# Editing a minibinder against a bacterial CarD-like protein

The starting design is a 71-residue helical minibinder that sits against a bacterial CarD-like/TRCF RNAP-interacting domain-containing protein, mainly through helices 3 and 4.

Target sequence: MNSFEVGSPIVHPIHGAGILKQIDKRQVRGRLLSYYVIDFPYSDLGSVMVPIDMADKVGLRTINNNNSIDEIFTSLSESFSEEEEEESKSFHQRYRDYLEKIQSGDLVQVARVYRLLCRRSMVKPLGTKDKALFETARQLLISEIVFSKDVIDSEAGAMLDEAMEDMIF

Starting binder: DEIAREILKDKGPEELIEFAERVREEAGPVYADVLEQTIAQLRSYLKTSPRKAAAAAIFLNFMIRVVEKSQ

Here is the predicted structure of the unmutated complex.
Amino acid sequence: MNSFEVGSPIVHPIHGAGILKQIDKRQVRGRLLSYYVIDFPYSDLGSVMVPIDMADKVGLRTINNNNSIDEIFTSLSESFSEEEEEESKSFHQRYRDYLEKIQSGDLVQVARVYRLLCRRSMVKPLGTKDKALFETARQLLISEIVFSKDVIDSEAGAMLDEAMEDMIF
Amino acid sequence: DEIAREILKDKGPEELIEFAERVREEAGPVYADVLEQTIAQLRSYLKTSPRKAAAAAIFLNFMIRVVEKSQ
């Protein structure tokens, strides 16, 4: 059971790391429900309200429940033989599989998707759906690095870019 | 779940919204409220920002899965 306090960091599977700003109450069909209001500075979607009763089902977690940064960078350096198996799938099957990995809340799996999409982008421009997956995966990784290593987002991005530079060939 | 996968295959965000609306109609009050807000967000970004709309579509797909697994 997750119970978060105002001012504490919270990680969302889609939005990445953010800060719990406040707890609001909202009348929904005659019931008074409580919501976490979370600011996600590295997400395109900004602030999100999550019903407290949904927090566990959504998969909200603290920073201490995530994979270590070392595990993320190890995943980024994995062999491309998995990509050969993934390339046998239809676009829609691959998109669905990548989306599931991103949504899992497992940053090692997110890093795998990020690496695979980086490789695809070097061959040809990503289509709109793949680009959205790529940007989502990148934002998730950046937010985790920022909070774990106490760096700014440009520094976290440079770390990812450097890691992928070594693996392109 | 099957319909969401089909929408992601060959159809745009409008079909995702239609599927989400059907899920919302069957959902309990908390889940319906969250879906309503998420649908409204995607609709808004479709008019104003393609990049944010793409991100909102991923988020709406995620929320559909959360709601379906919770019911």

On helix 4, binder I58, F59 and F62 surround target I14, while V66 leans on target K57 and V58. Helix 3 covers target P51 and M54 and reaches toward R26.

All structures and binding changes here come from computational prediction, not measurement. Each mutant is made from, and compared with, the best design so far, called the template.

## N61D

Binder N61, on helix 4, rests against target L99 and hydrogen-bonds to Q103. With aspartate here, predicted affinity improves. D61 keeps the same partners, so the contacts do not explain the gain. N61D joins the template.

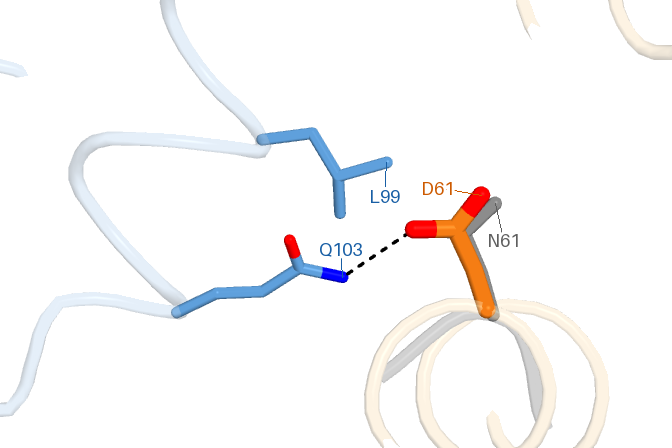
N61D beside target L99 and Q103, with the old side chain gray, the new one orange and target residues blue. Throughout, dashed lines are the polar contacts of just the one model drawn; a bond that most other predictions lack is treated as absent in the text.

## R5G+Y45W+R51H+A55Y

Binder R5 grazes target R96, Y45 and A55 contact target L45, and R51 forms a salt bridge with target D44. This mutant is predicted to bind less strongly than the template. W45 and Y55 make additional contacts, including hydrogen bonds from Y55 to target H15 and S43, but the salt bridge disappears. That loss, or crowding by larger rings, may outweigh the additions.

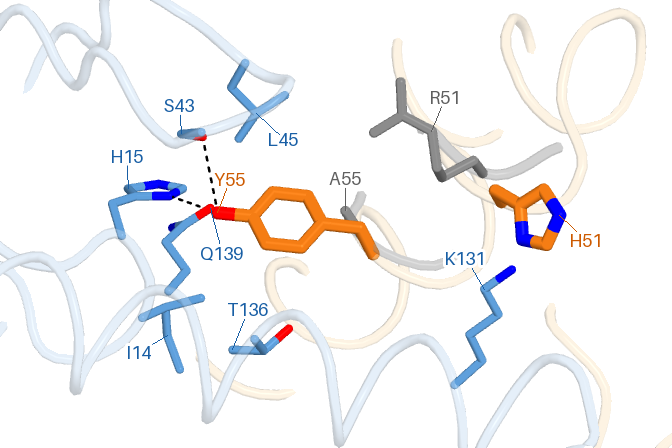
A55Y and R51H with target I14, H15, S43, L45 and K131.

## L8Y+D33N+I58R+F59I

Binder L8 skims target K129, D33 hydrogen-bonds to target Y35, and I58 and F59 flank target I14. The computed change in binding is a large decrease. No reliable placement emerges. Putting a charge in the nonpolar surroundings of binder position 58 is a plausible cause, though not isolated here.

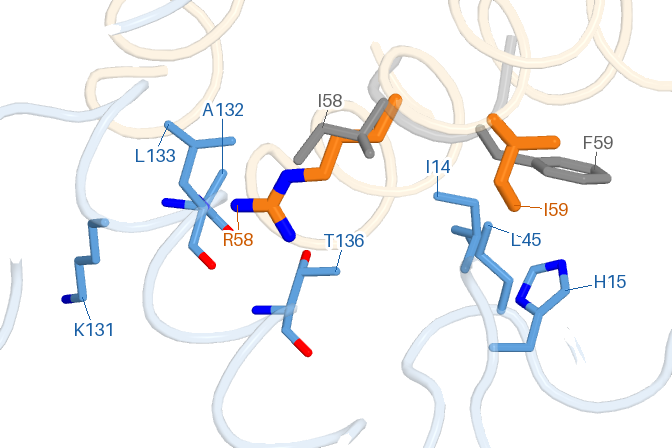
I58R and F59I overlaid on the template pose near target I14, H15, L45 and L133.

## D1S+D33Y+I58L+F59H

Binder D1 has no stable partner, D33 meets target V28 and Y35, and I58 and F59 share target I14. Predicted affinity is maintained. Y33 hydrogen-bonds to target R26 and H59 to target H15, while L58 makes only light contact and D61 loses its partners. The gains may offset the losses, and the template stays.

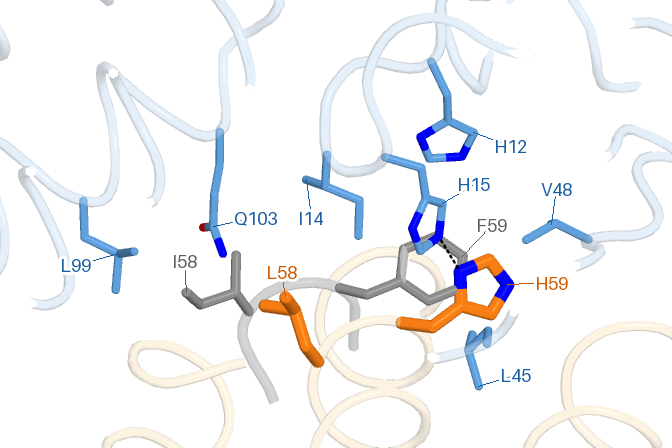
F59H and I58L among target I14, H15, L45, L99 and Q103.

## E2A

Binder E2, on helix 1, makes no lasting target contact. The mutant is expected to bind about as strongly as the template. Alanine also stays clear of the target, which probably explains the tolerance. The edit is not kept.

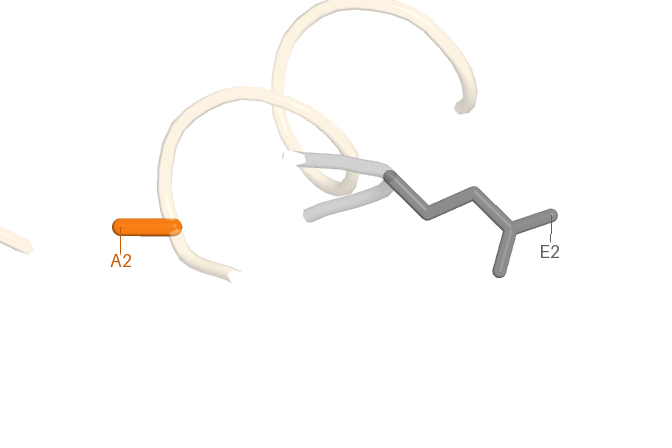
E2A, with the old binder overlaid on the new pose and no target residue near enough to draw.

## P29E

Binder P29, on helix 3, brushes target V28 and R29. Computed binding shows essentially no change. E29 forms a salt bridge with target R31, but binder D61 slips off target L99. An ion pair at the rim may earn little in competition with water. The template keeps proline.

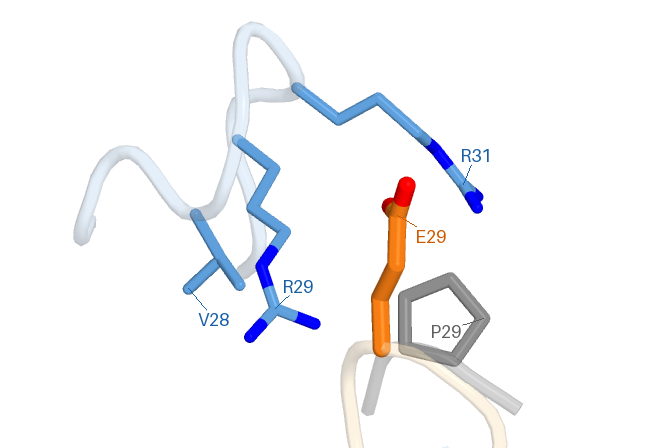
P29E beside target V28, R29 and R31.

## I3L

Binder I3, on helix 1, has no consistent target partner. Modelled affinity holds level. Leucine finds no partner either, as seems reasonable for a conservative swap away from the interface. The template is unchanged.

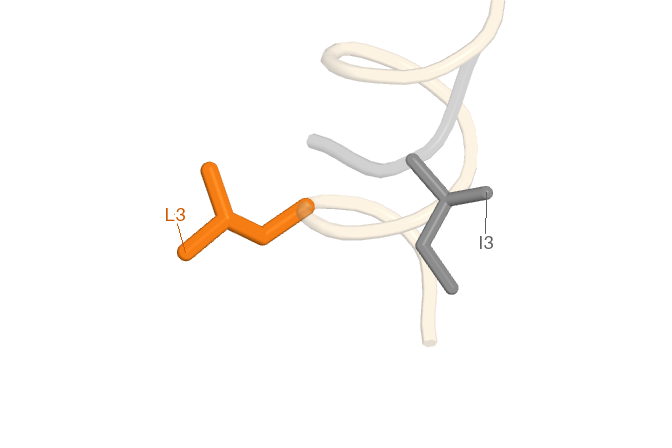
I3L, with the old binder overlaid on the new pose and no target residue within drawing range.

## Y31Q+Y45T+F59I+R65N

Binder Y31 contacts target M54 and K57, Y45 meets target L45, F59 lies against target H12, I14, H15 and L45, and R65 hydrogen-bonds to target Q103. Predicted binding is about as strong as the template's. I59 still touches target I14 and H15, and binder Q41 gains a hydrogen bond to the backbone of target L45, perhaps compensating for thinner packing. None of the edits is carried forward.

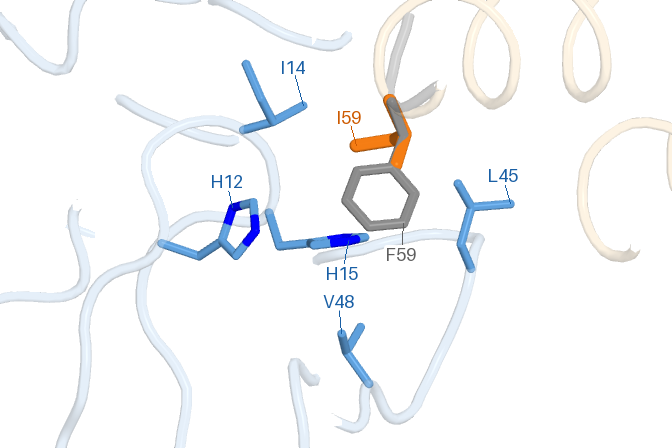
F59I with target H12, I14, H15, L45 and V48.

## V34E+K52Q+F59Y+V66W

Binder V34 covers target P51 and M54, K52 grazes target D44, F59 sits by target H15, and V66 meets target K57 and V58. Computed binding falls sharply. The complex is too uncertain to read contacts from. Charge on a nonpolar patch or excess bulk could be responsible.

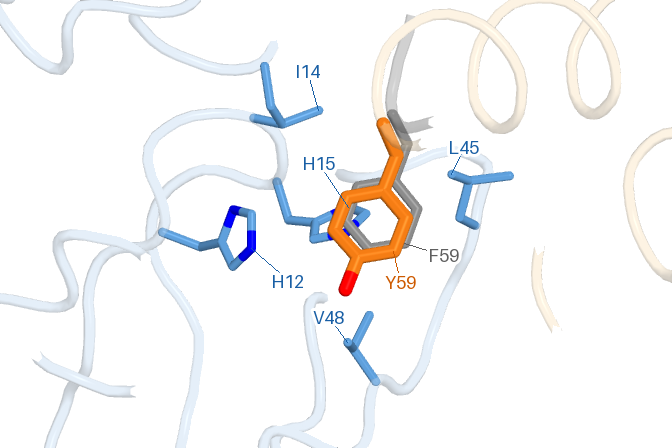
F59Y overlaid on the template pose near target H12, I14, H15 and L45.

## I58E

Binder I58 nestles among target I14, L99, A132 and L133. With glutamate, predicted affinity is far worse. The binder finds no dependable position, probably because this hydrophobic pocket cannot repay the cost of stripping water from a carboxylate.

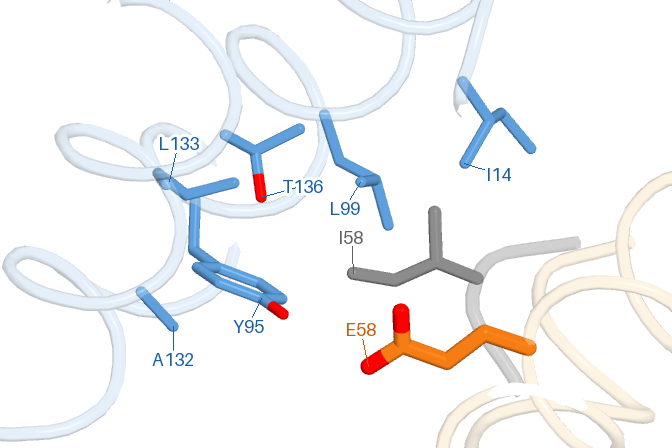
I58E with target I14, L99, A132 and L133.

## L8F+R51Q+K52I+R65A

Binder L8 and K52 touch the target lightly, R51 pairs with target D44, and R65 bonds to target Q103. The mutant is predicted to bind far less strongly than the template. I52 rests on target D44, but Q51 and A65 disengage, and binder D61 loses its bond to target Q103. These combined polar losses may explain the drop.

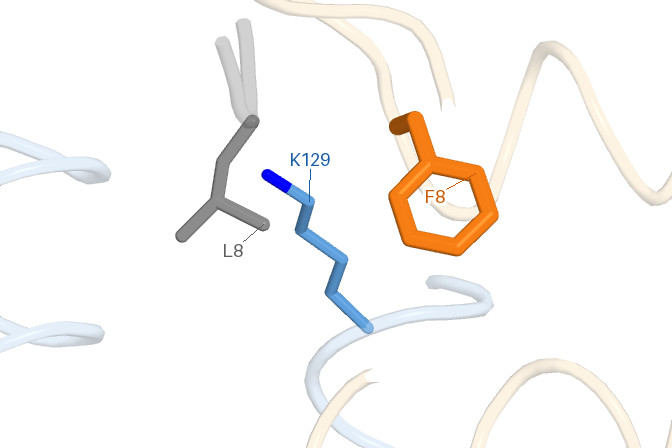
L8F near target K129, with the old binder overlaid on the new pose.

## I58R

Binder I58 occupies the nonpolar pocket between target I14 and L133. The computed effect of arginine is a large decrease in binding. R58 only brushes target D44, and binder F59 loses target I14. The pocket apparently rejects either charge.

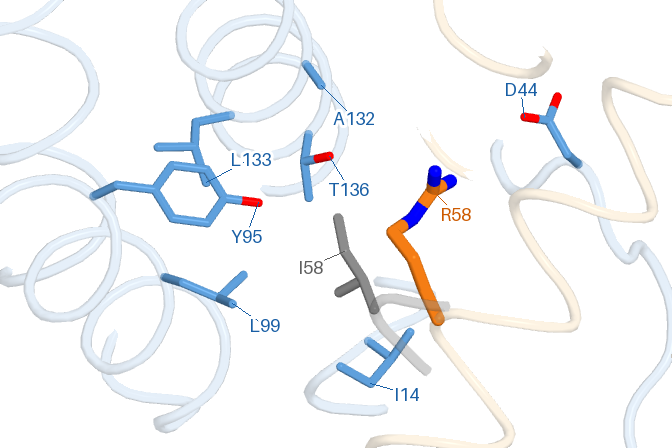
I58R with target I14, D44, L99, A132 and L133.

## D33M+A56M+F62H+V66M

Binder D33 bonds to target Y35, A56 skims target L45, F62 spans target H12, P13, I14, V58 and Q103, and V66 adjoins target V58. Predicted affinity worsens greatly. No trustworthy arrangement results. A more polar ring at the central position 62 is one suspect, but the edits cannot be separated.

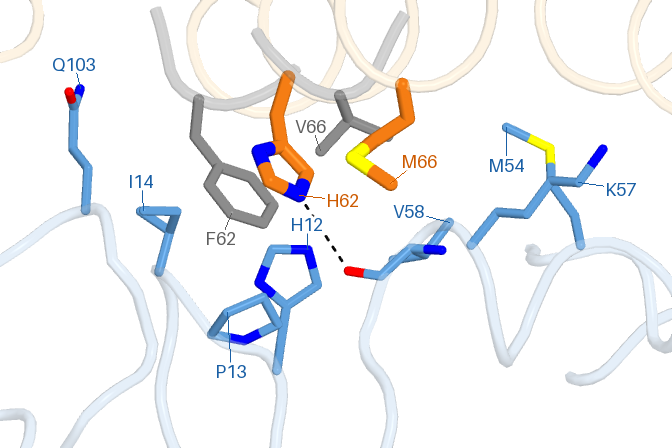
F62H and V66M with target H12, P13, I14, K57 and V58.

## V66S

Binder V66, late in helix 4, presses against target K57 and V58. The mutant is expected to bind much more weakly than the template. Serine hardly reaches either residue, suggesting that valine's methyl groups supply important hydrophobic packing.

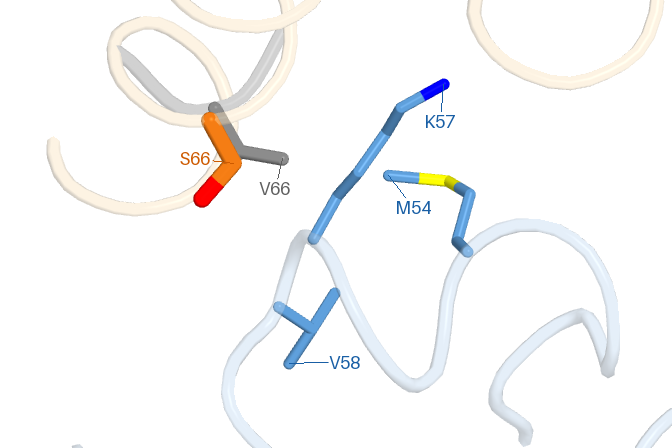
V66S beside target M54, K57 and V58.

## D33M+R51P+K52R+A56V

Binder D33 bonds to target Y35, R51 pairs with target D44, and K52 and A56 graze target L45. Computed binding drops steeply. The binder's placement is unresolved. Proline may disturb helix 4, and removing the polar side chains at 33 and 51 may add to the cost.

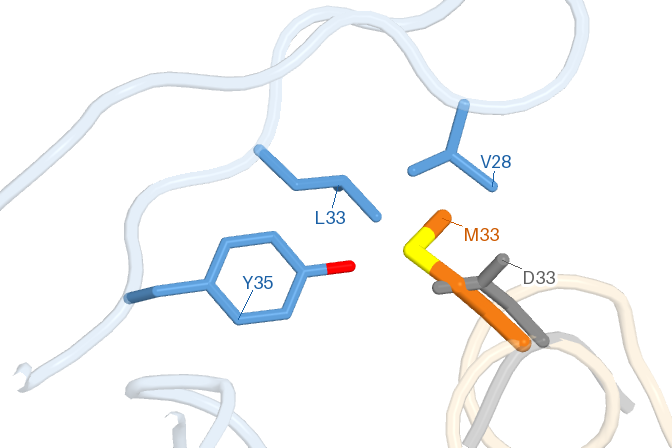
D33M overlaid on the template pose near target V28, L33 and Y35.

## E2A+I3L+Q37E+R65K

Binder E2, I3 and Q37 lack stable target contacts, while R65 bonds to target Q103 but lies near the like-charged target R96. Predicted affinity improves. E37, on helix 3, forms a salt bridge with target R26, and K65 keeps the hydrogen bond without that close approach of positive charges. Since E2A and I3L are each neutral alone, Q37E, R65K or both probably account for the gain. All four edits enter the template.

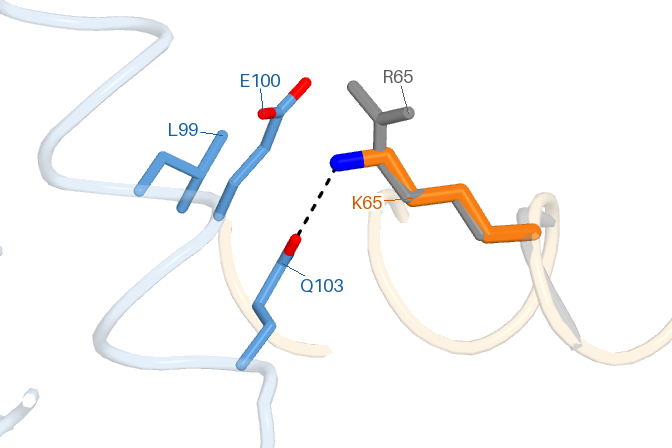
R65K beside target L99, E100 and Q103.

## F59H

Binder F59 lies against target H12, I14, H15 and L45. The mutant is predicted to bind less strongly than the updated template. H59 loses target H12 and keeps the rest. The smaller, more polar ring may fill the site less well, a cost that companion edits could mask in D1S+D33Y+I58L+F59H.

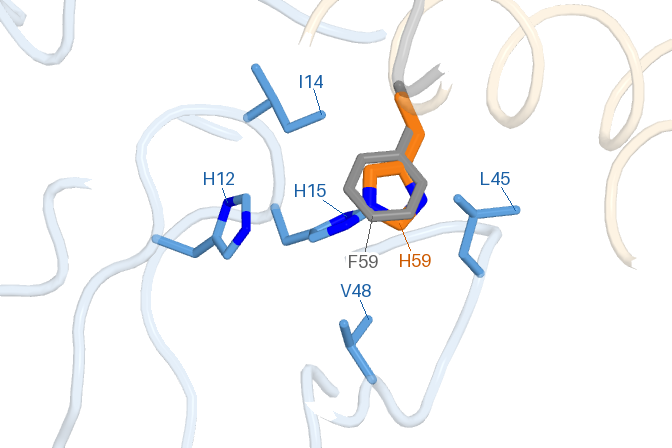
F59H among target H12, I14, H15, L45 and V48.

## K52R+I58T+F59S+F62I

Binder K52 skims target D44 and L45, while I58, F59 and F62 enclose target I14. The computed change is a large loss of binding. No credible docking remains, plausibly because the central hydrophobic side chains all shrink together.

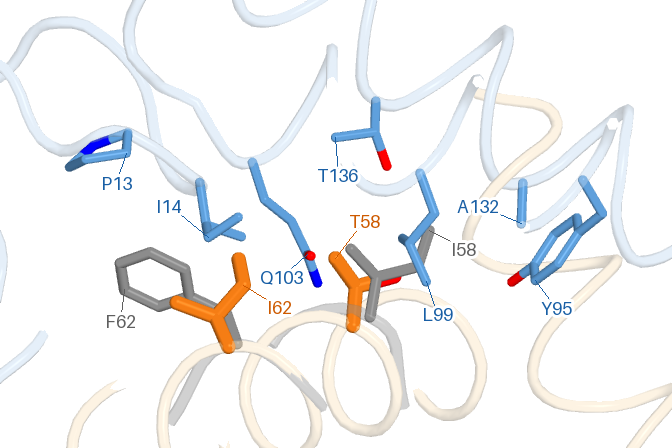
F62I and I58T overlaid on the template pose near target P13, I14, L99, Q103 and A132.

## The best design and what the target favors

The best design carries E2A+I3L+Q37E+N61D+R65K and is predicted to bind better than the start.

Final binder: DALAREILKDKGPEELIEFAERVREEAGPVYADVLEETIAQLRSYLKTSPRKAAAAAIFLDFMIKVVEKSQ

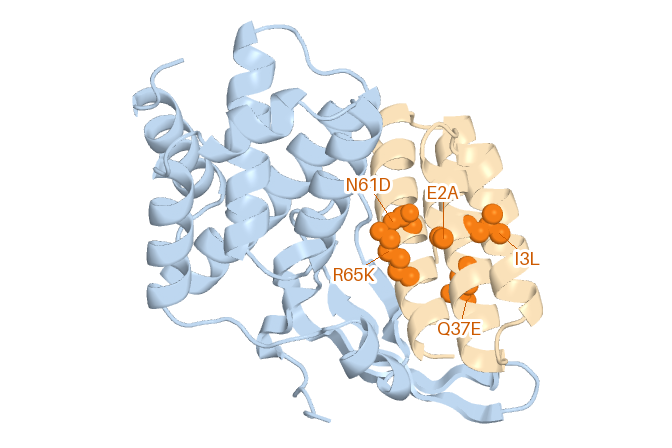
The final complex, with the target pale blue, the binder pale orange and side chains that differ from the start as orange spheres.

The predictions favor a hydrophobic face on binder helix 4. Position 58 needs a nonpolar side chain such as isoleucine, with leucine tolerated in one combination, and position 66 prefers valine to serine. Phenylalanine suits 59, although histidine and isoleucine pass alongside certain other edits. F62 looks central but is never edited alone.

Around this face, the favored design lays V30 and V34 over target P51 and M54, pairs D33 and E37 with target R26, pairs R51 with target D44, and offers D61 and K65 to target Q103. Binder positions 2, 3 and 29 tolerate the swaps tried.

The predictions argue against charge at 58, shrinking the central hydrophobic residues together, and combinations that remove R51. An added hydrogen bond or salt bridge does not by itself ensure better predicted binding.